# Mutating a minibinder along the edge of HypA

The surface this binder covers has two parts: an exposed β-strand rich in acidic side chains, and a helix lying beside it. They belong to HypA, a hydrogenase maturation factor from Clostridia.

Target sequence: MHELALAQQLLQVVEQTARANRLKNVVEIKIVVGEMMAVVPEALEFSFQVISQNTVAQGAKLVIEEQQALNACPQCQETYPWLEYGYRCPSCSHLGGKIIQGRDFYIDYIEGDEASSDKS

Starting binder, 67 residues: YRVRVRMRQSPDRWVEVEVTPRGAPDPKPVTVRIPFPRAEGGGSFAAMLALARRARREARRRVRARQ

The two are predicted to dock like this:
Amino acid sequence: MHELALAQQLLQVVEQTARANRLKNVVEIKIVVGEMMAVVPEALEFSFQVISQNTVAQGAKLVIEEQQALNACPQCQETYPWLEYGYRCPSCSHLGGKIIQGRDFYIDYIEGDEASSDKS
Amino acid sequence: YRVRVRMRQSPDRWVEVEVTPRGAPDPKPVTVRIPFPRAEGGGSFAAMLALARRARREARRRVRARQ
């Protein structure tokens, strides 16, 4: 399942980041998901909730920001929505724009509580 | 402390850590941001985590010095 694989990758990064920063738990994770990734947010949230049980991320709120996919026209420099216009610039009809956002998925932030300082 | 770790890849690459004292009626957070060089091969994620740890330690130190 596509969302399950993404959730597993997300959990790996979250655990590594929490470990590096000595977090005892993670309370919130914000991710940005590009429109072109075709992710169902509810399925990703459910998959993450399931696989994060018994980890530092158990119960963390997953905040998903969907990022609009945008093309940039190399001829007139206009940016336009990929979903609506594809690769044809609506202003000058130039074909073959460049995707400038909305193709990837990444973590914006991870928030949690620091483990009790046991080092004076 | 409540800790938020934020990482950016574009247009500038940086790691930012915000530390907020817990239990204070009006907690004042401290934020430390460390820019880092262009991605190095295979090791750039590990370098990013090391910078986040350093930023957290500095932010925590500043919170304690304020008290």

The binder's first strand pairs with the target's strand through backbone hydrogen bonds to D108, I110, G112 and E114. Its helix rests against target residues V13, Q16, T17, A20 and N21. Every structure and binding effect here is computed, and none is measured. In each round, a script mutates the best design so far, the incumbent, and the variant is compared with it.

## Round 1: R6D and R22Y

Binder R6 forms a salt bridge with target D108 and lies against Y109, while binder R22, in a loop, pairs with target D113. For this binder, R6D with R22Y is predicted to hinder binding severely.

The variant has no reliable bound pose, so its contacts can't be read. An aspartate facing D108 would plausibly be repelled, but this round cannot separate the two mutations. The starting design stays.

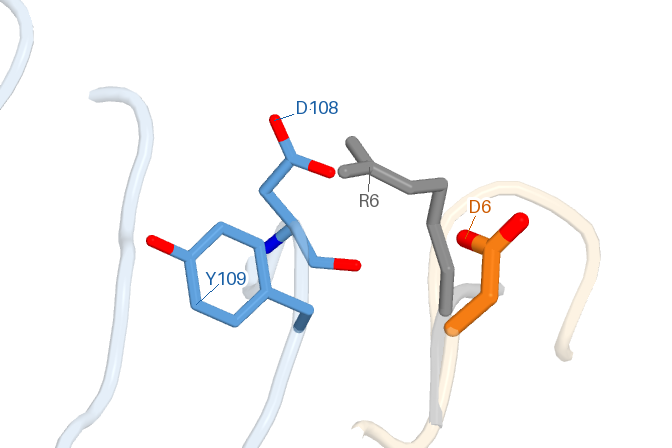
R6D near target D108 and Y109, with the old side chain in gray, the new one in orange and the target's residues in blue. These views use one predicted model apiece and draw its polar contacts as dashes; only those that persist from model to model count as bonds in the text.

## Round 2: Y1Q

Binder Y1 rests on target E114 and makes a backbone hydrogen bond to it. The computed effect of Y1Q is neutral, and it is not kept.

Glutamine gives up the packing but retains the backbone bond, and binder R4 picks up a salt bridge to target E28. The aromatic ring appears dispensable.

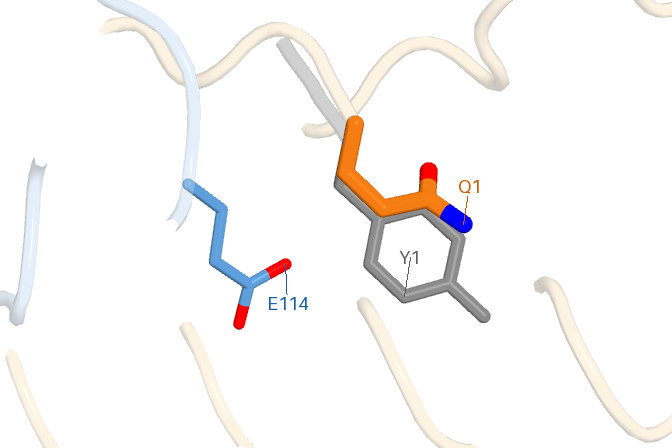
Y1Q beside target E114.

## Round 3: R60Y

On the binder's helix, R60 packs and pairs charges with target E114 and hydrogen-bonds to S117. The predicted call on R60Y: it does little to binding.

Tyrosine still lies against E114 and hydrogen-bonds to it, suggesting that a positive charge is optional here. The incumbent is unchanged.

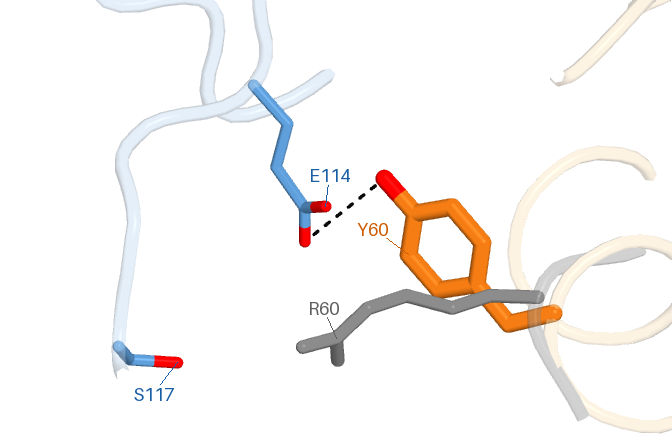
R60Y with target E114 and S117.

## Round 4: K28R

Binder K28 sits in a loop and has no consistent contact with the target. For this binder, K28R is predicted to help binding, and the variant becomes the incumbent.

The arginine makes no lasting contact either, so the interface doesn't explain the gain.

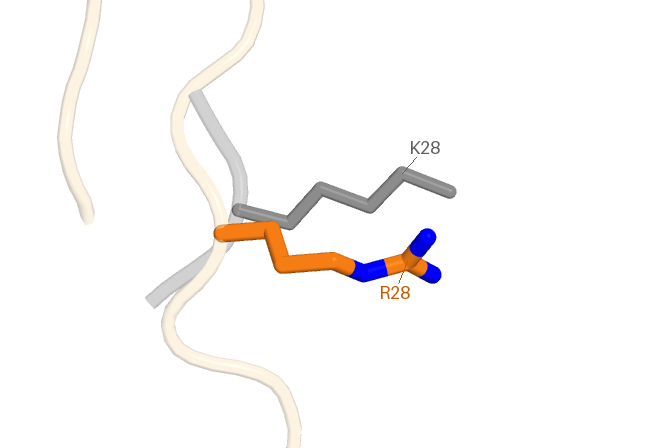
K28R, with no target residue near enough to be drawn.

## Round 5: R53K

In the incumbent, helix residue R53 leans on target A20. Swapping it for lysine has a neutral effect on modelled binding.

Lysine keeps the charge but only grazes target A20 and N21, so close packing here probably contributes little. Arginine stays.

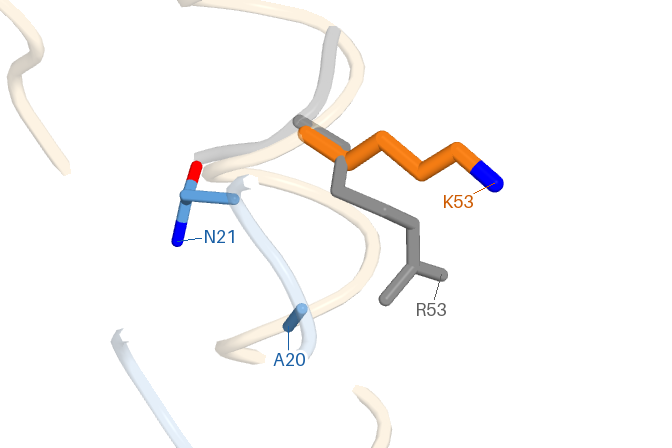
R53K near target A20 and N21.

## Round 6: R4I

Binder R4 lies across target Y109 and E111, forming a salt bridge with the glutamate. The prediction for R4I is reduced binding, and it is dropped.

Isoleucine touches the same residues, and binder M7 gains packing against target I107, but the salt bridge is gone. Hydrophobic contact seems a poor substitute for charge on this acidic face.

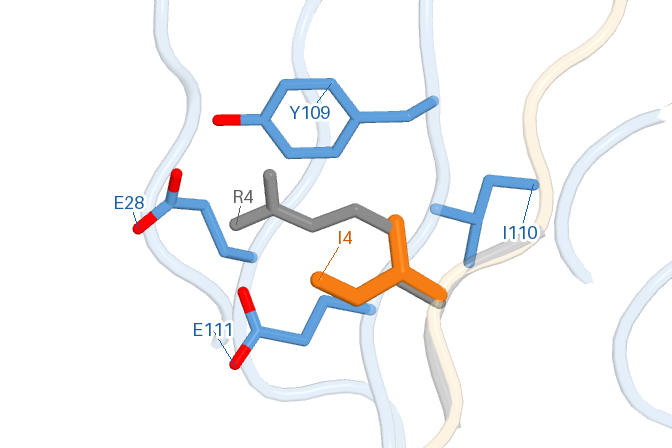
R4I among target E28, Y109, I110 and E111.

## Round 7: R22L

This time the binder's R22, which pairs with target D113, changes alone. R22L is predicted to be binding-neutral and is not carried forward.

Leucine just brushes D113. The lost salt bridge may be worth little because it comes from a loop, and because binder R2 also pairs with that aspartate.

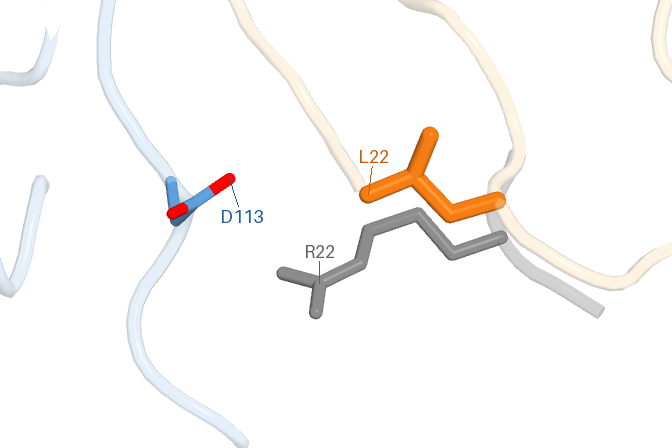
R22L beside target D113.

## Round 8: R22H

The same binder arginine, still paired with target D113 in the incumbent, now becomes histidine. The computed effect is neutral, so arginine remains.

Histidine holds no stable contact with the target. With two unlike replacements tolerated, R6D looks the likelier cause of the loss in round 1, although tyrosine at position 22 is never tested alone.

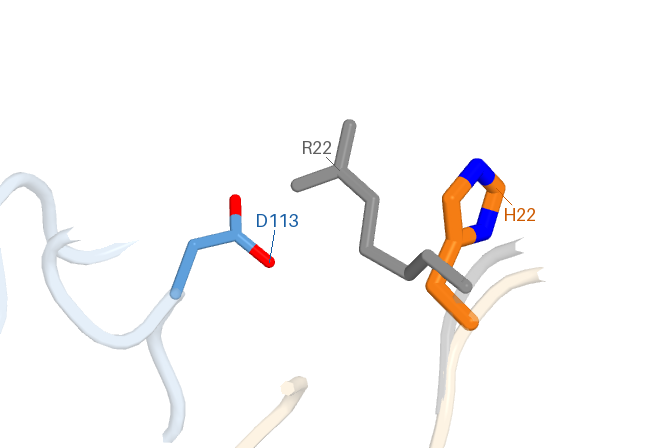
R22H near target D113.

## Round 9: V3S

Binder V3 packs against target L23 while its backbone bonds to G112. The predicted call on V3S is weaker binding, and valine is retained.

Serine keeps the backbone bond and adds a hydrogen bond to target E114, but loses L23. Binder R2 also loses its salt bridge to target E111 and its packing on G112, while binder R4 gains a bridge to target E28. Valine favors β-strands, so it probably both covers the leucine and holds its neighbor in position.

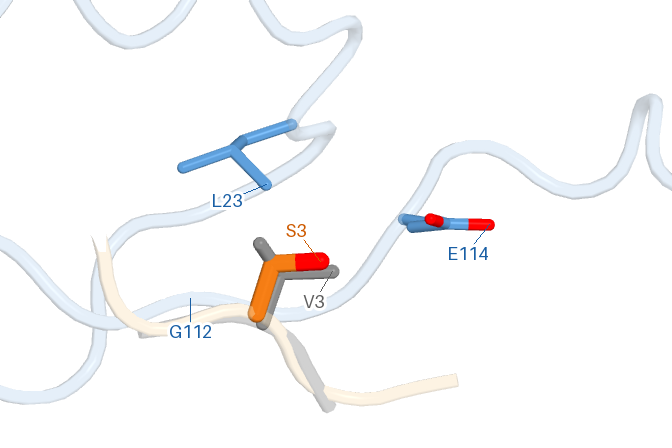
V3S with target L23, G112 and E114.

## Round 10: R6Q

Binder R6, paired with target D108 and resting on Y109, now becomes glutamine. For this binder, R6Q is predicted to hinder binding, so it is discarded.

Glutamine preserves the Y109 contact and hydrogen-bonds to D108. The main thing missing is the positive charge, which suggests that a neutral hydrogen bond cannot replace this salt bridge. That also fits the larger loss in round 1, where the charge is reversed.

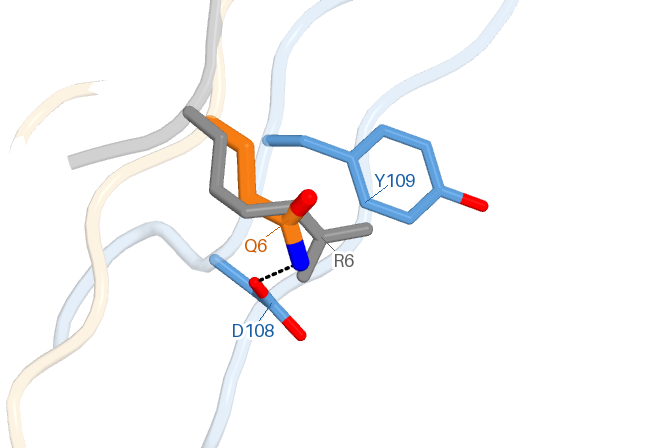
R6Q against target D108 and Y109.

## Round 11: R2Y and R60K

Binder R2 touches target V27, E111 and G112, with salt bridges to E111 and D113. Binder R60 lies on target E114 and, in this incumbent, pairs with both E114 and D118. Together, R2Y and R60K have a strongly unfavorable effect on predicted binding, and neither is kept.

Tyrosine retains the packing, extends it to D113 and hydrogen-bonds to E111, but cannot form salt bridges. Lysine keeps E114 and loses D118. Since position 60 has already tolerated tyrosine, R2Y is the stronger suspect, though it is not isolated.

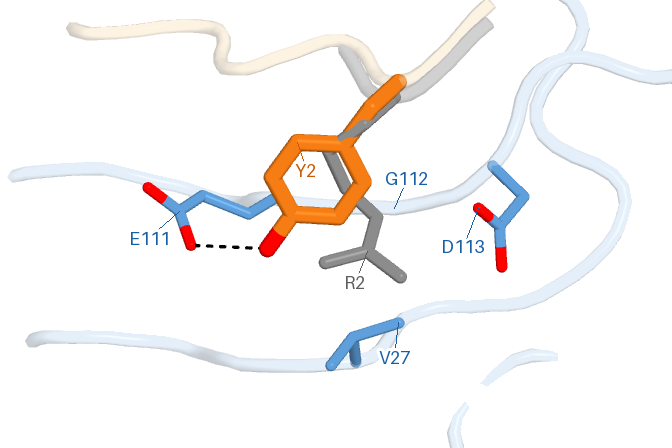
R2Y with target V27, E111, G112 and D113.

## Round 12: F45V

Binder F45 sits helix to helix against target V13 and Q16. The prediction is that F45V reduces binding, so the incumbent stands.

Valine loses V13 and scarcely reaches Q16. It is probably too short to span the gap, and its β-branched shape is also less suited to a helix.

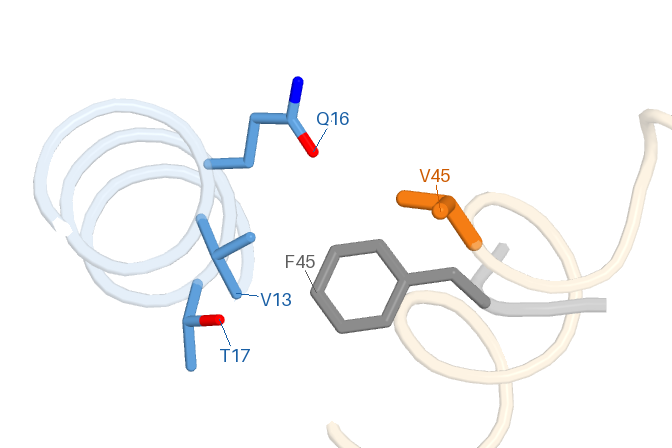
F45V facing target V13, Q16 and T17.

## Round 13: R4N and V5E

Binder R4 rests on target Y109 and pairs with E111. Its neighbor V5 packs against target T17 and bonds through its backbone to I110. For this binder, R4N with V5E is predicted to hinder binding greatly, and both are dropped.

No trustworthy pose emerges. Asparagine removes a charge that seemed useful in round 6, and glutamate puts an acid in a packed spot near an acidic strand. Either or both could be responsible.

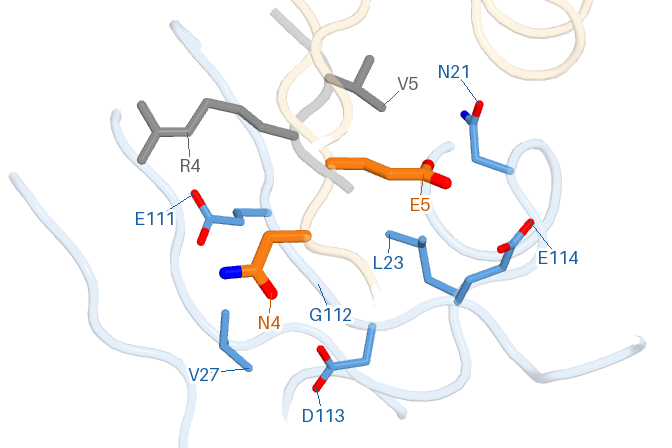
V5E and R4N, with the variant laid onto the earlier design's pose, alongside target N21, L23, V27 and E111 to E114.

## Round 14: R60A

Alanine replaces binder R60, the partner of target E114 and D118. The effect on computed binding is neutral, and the incumbent keeps its arginine.

Alanine has no persistent target contact, so these salt bridges apparently add little, perhaps because they are exposed to water. This strengthens the suspicion that R2Y drives the loss in round 11.

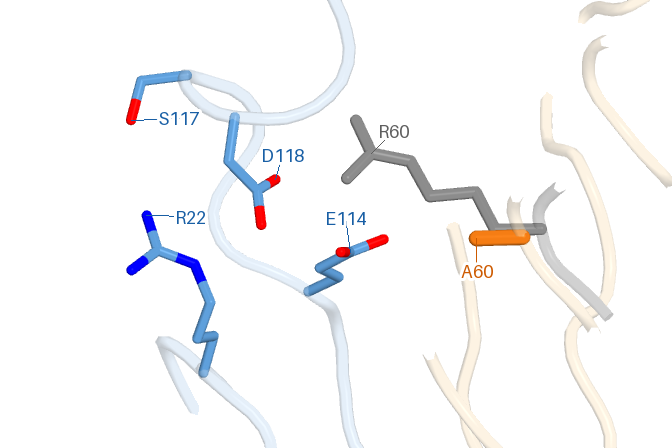
R60A near target R22, E114, S117 and D118.

## Round 15: A52S

Helix residue A52 of the binder makes only glancing contact with target N21. The predicted call on A52S: it enhances binding, giving a new incumbent.

The serine hydrogen-bonds to N21. A hydroxyl adds little bulk, so it likely supplies a polar partner without pushing the helices apart.

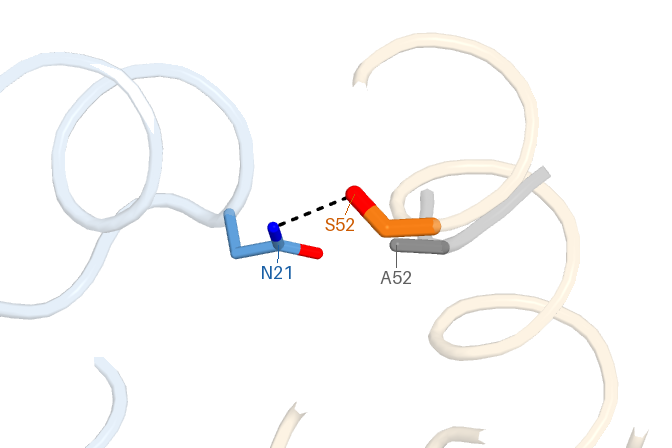
A52S beside target N21.

## Round 16: Y1N and F45L

Binder Y1 packs against target E114 and bonds to its backbone, while binder F45 covers target V13 and Q16. For this binder, Y1N with F45L is predicted to help binding, and both are carried forward.

Asparagine keeps the packing and backbone bond and adds a further hydrogen bond to E114, which glutamine did not make in round 2. Leucine lets go of Q16 but still reaches V13, unlike valine in round 12. Both changes are plausible contributors, and neither is tested alone.

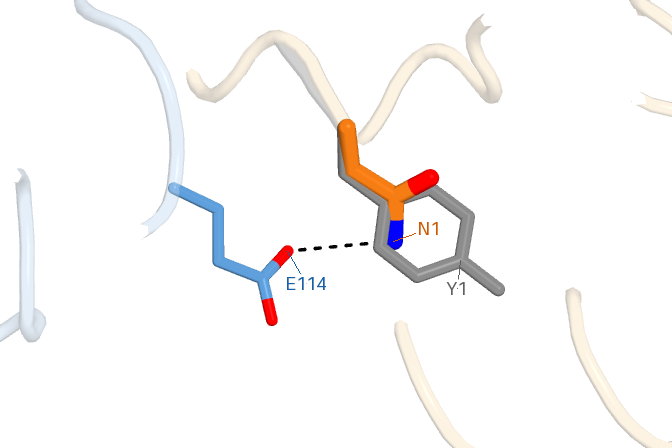
Y1N beside target E114.

## The resulting design

The best design overall carries Y1N, K28R, F45L and A52S. Its modelled interface is confident, and its predicted binding is far better than that of the start.

Final sequence: NRVRVRMRQSPDRWVEVEVTPRGAPDPRPVTVRIPFPRAEGGGSLAAMLALSRRARREARRRVRARQ

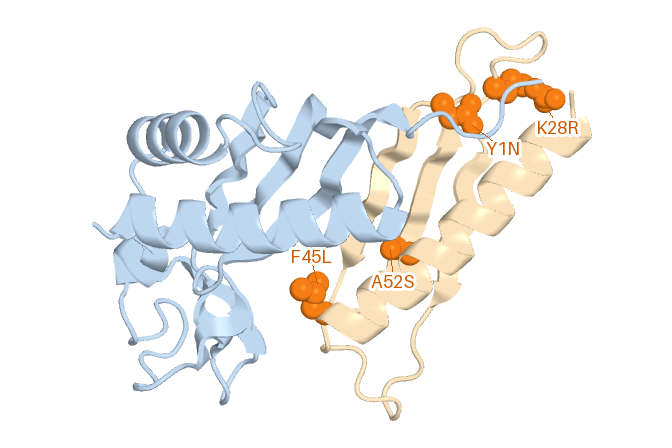
The whole final complex, with the target in pale blue, the binder in pale orange and the side chains that differ from the start as orange spheres.

## What HypA wants from a binder

The predictions favor a paired β-strand with alternating chemistry. On one face, arginines at binder positions 2, 4 and 6 meet target D113, E111 and D108, with binder R8 also reaching D108 in the final design. Single mutations support the charges at 4 and 6, while the case for 2 is indirect. On the other face, valines at binder positions 3 and 5 cover target L23 and T17, with direct evidence for position 3.

On the binder's helix, the predictions favor a hydrophobic residue at 45 long enough to reach target V13, and a small hydrogen-bonding residue at 52 for target N21. Binder L49 and R56 also contact the target's helix but are untested. Asparagine at binder position 1 may help at target E114, and arginine at 28 is favored for reasons the contacts leave open. Binder positions 22, 53 and 60 tolerate the single substitutions tried.

The changes to avoid, by these predictions, are removing the strand's positive charges, adding acids to that strand, making position 3 polar and shortening position 45 until it misses V13.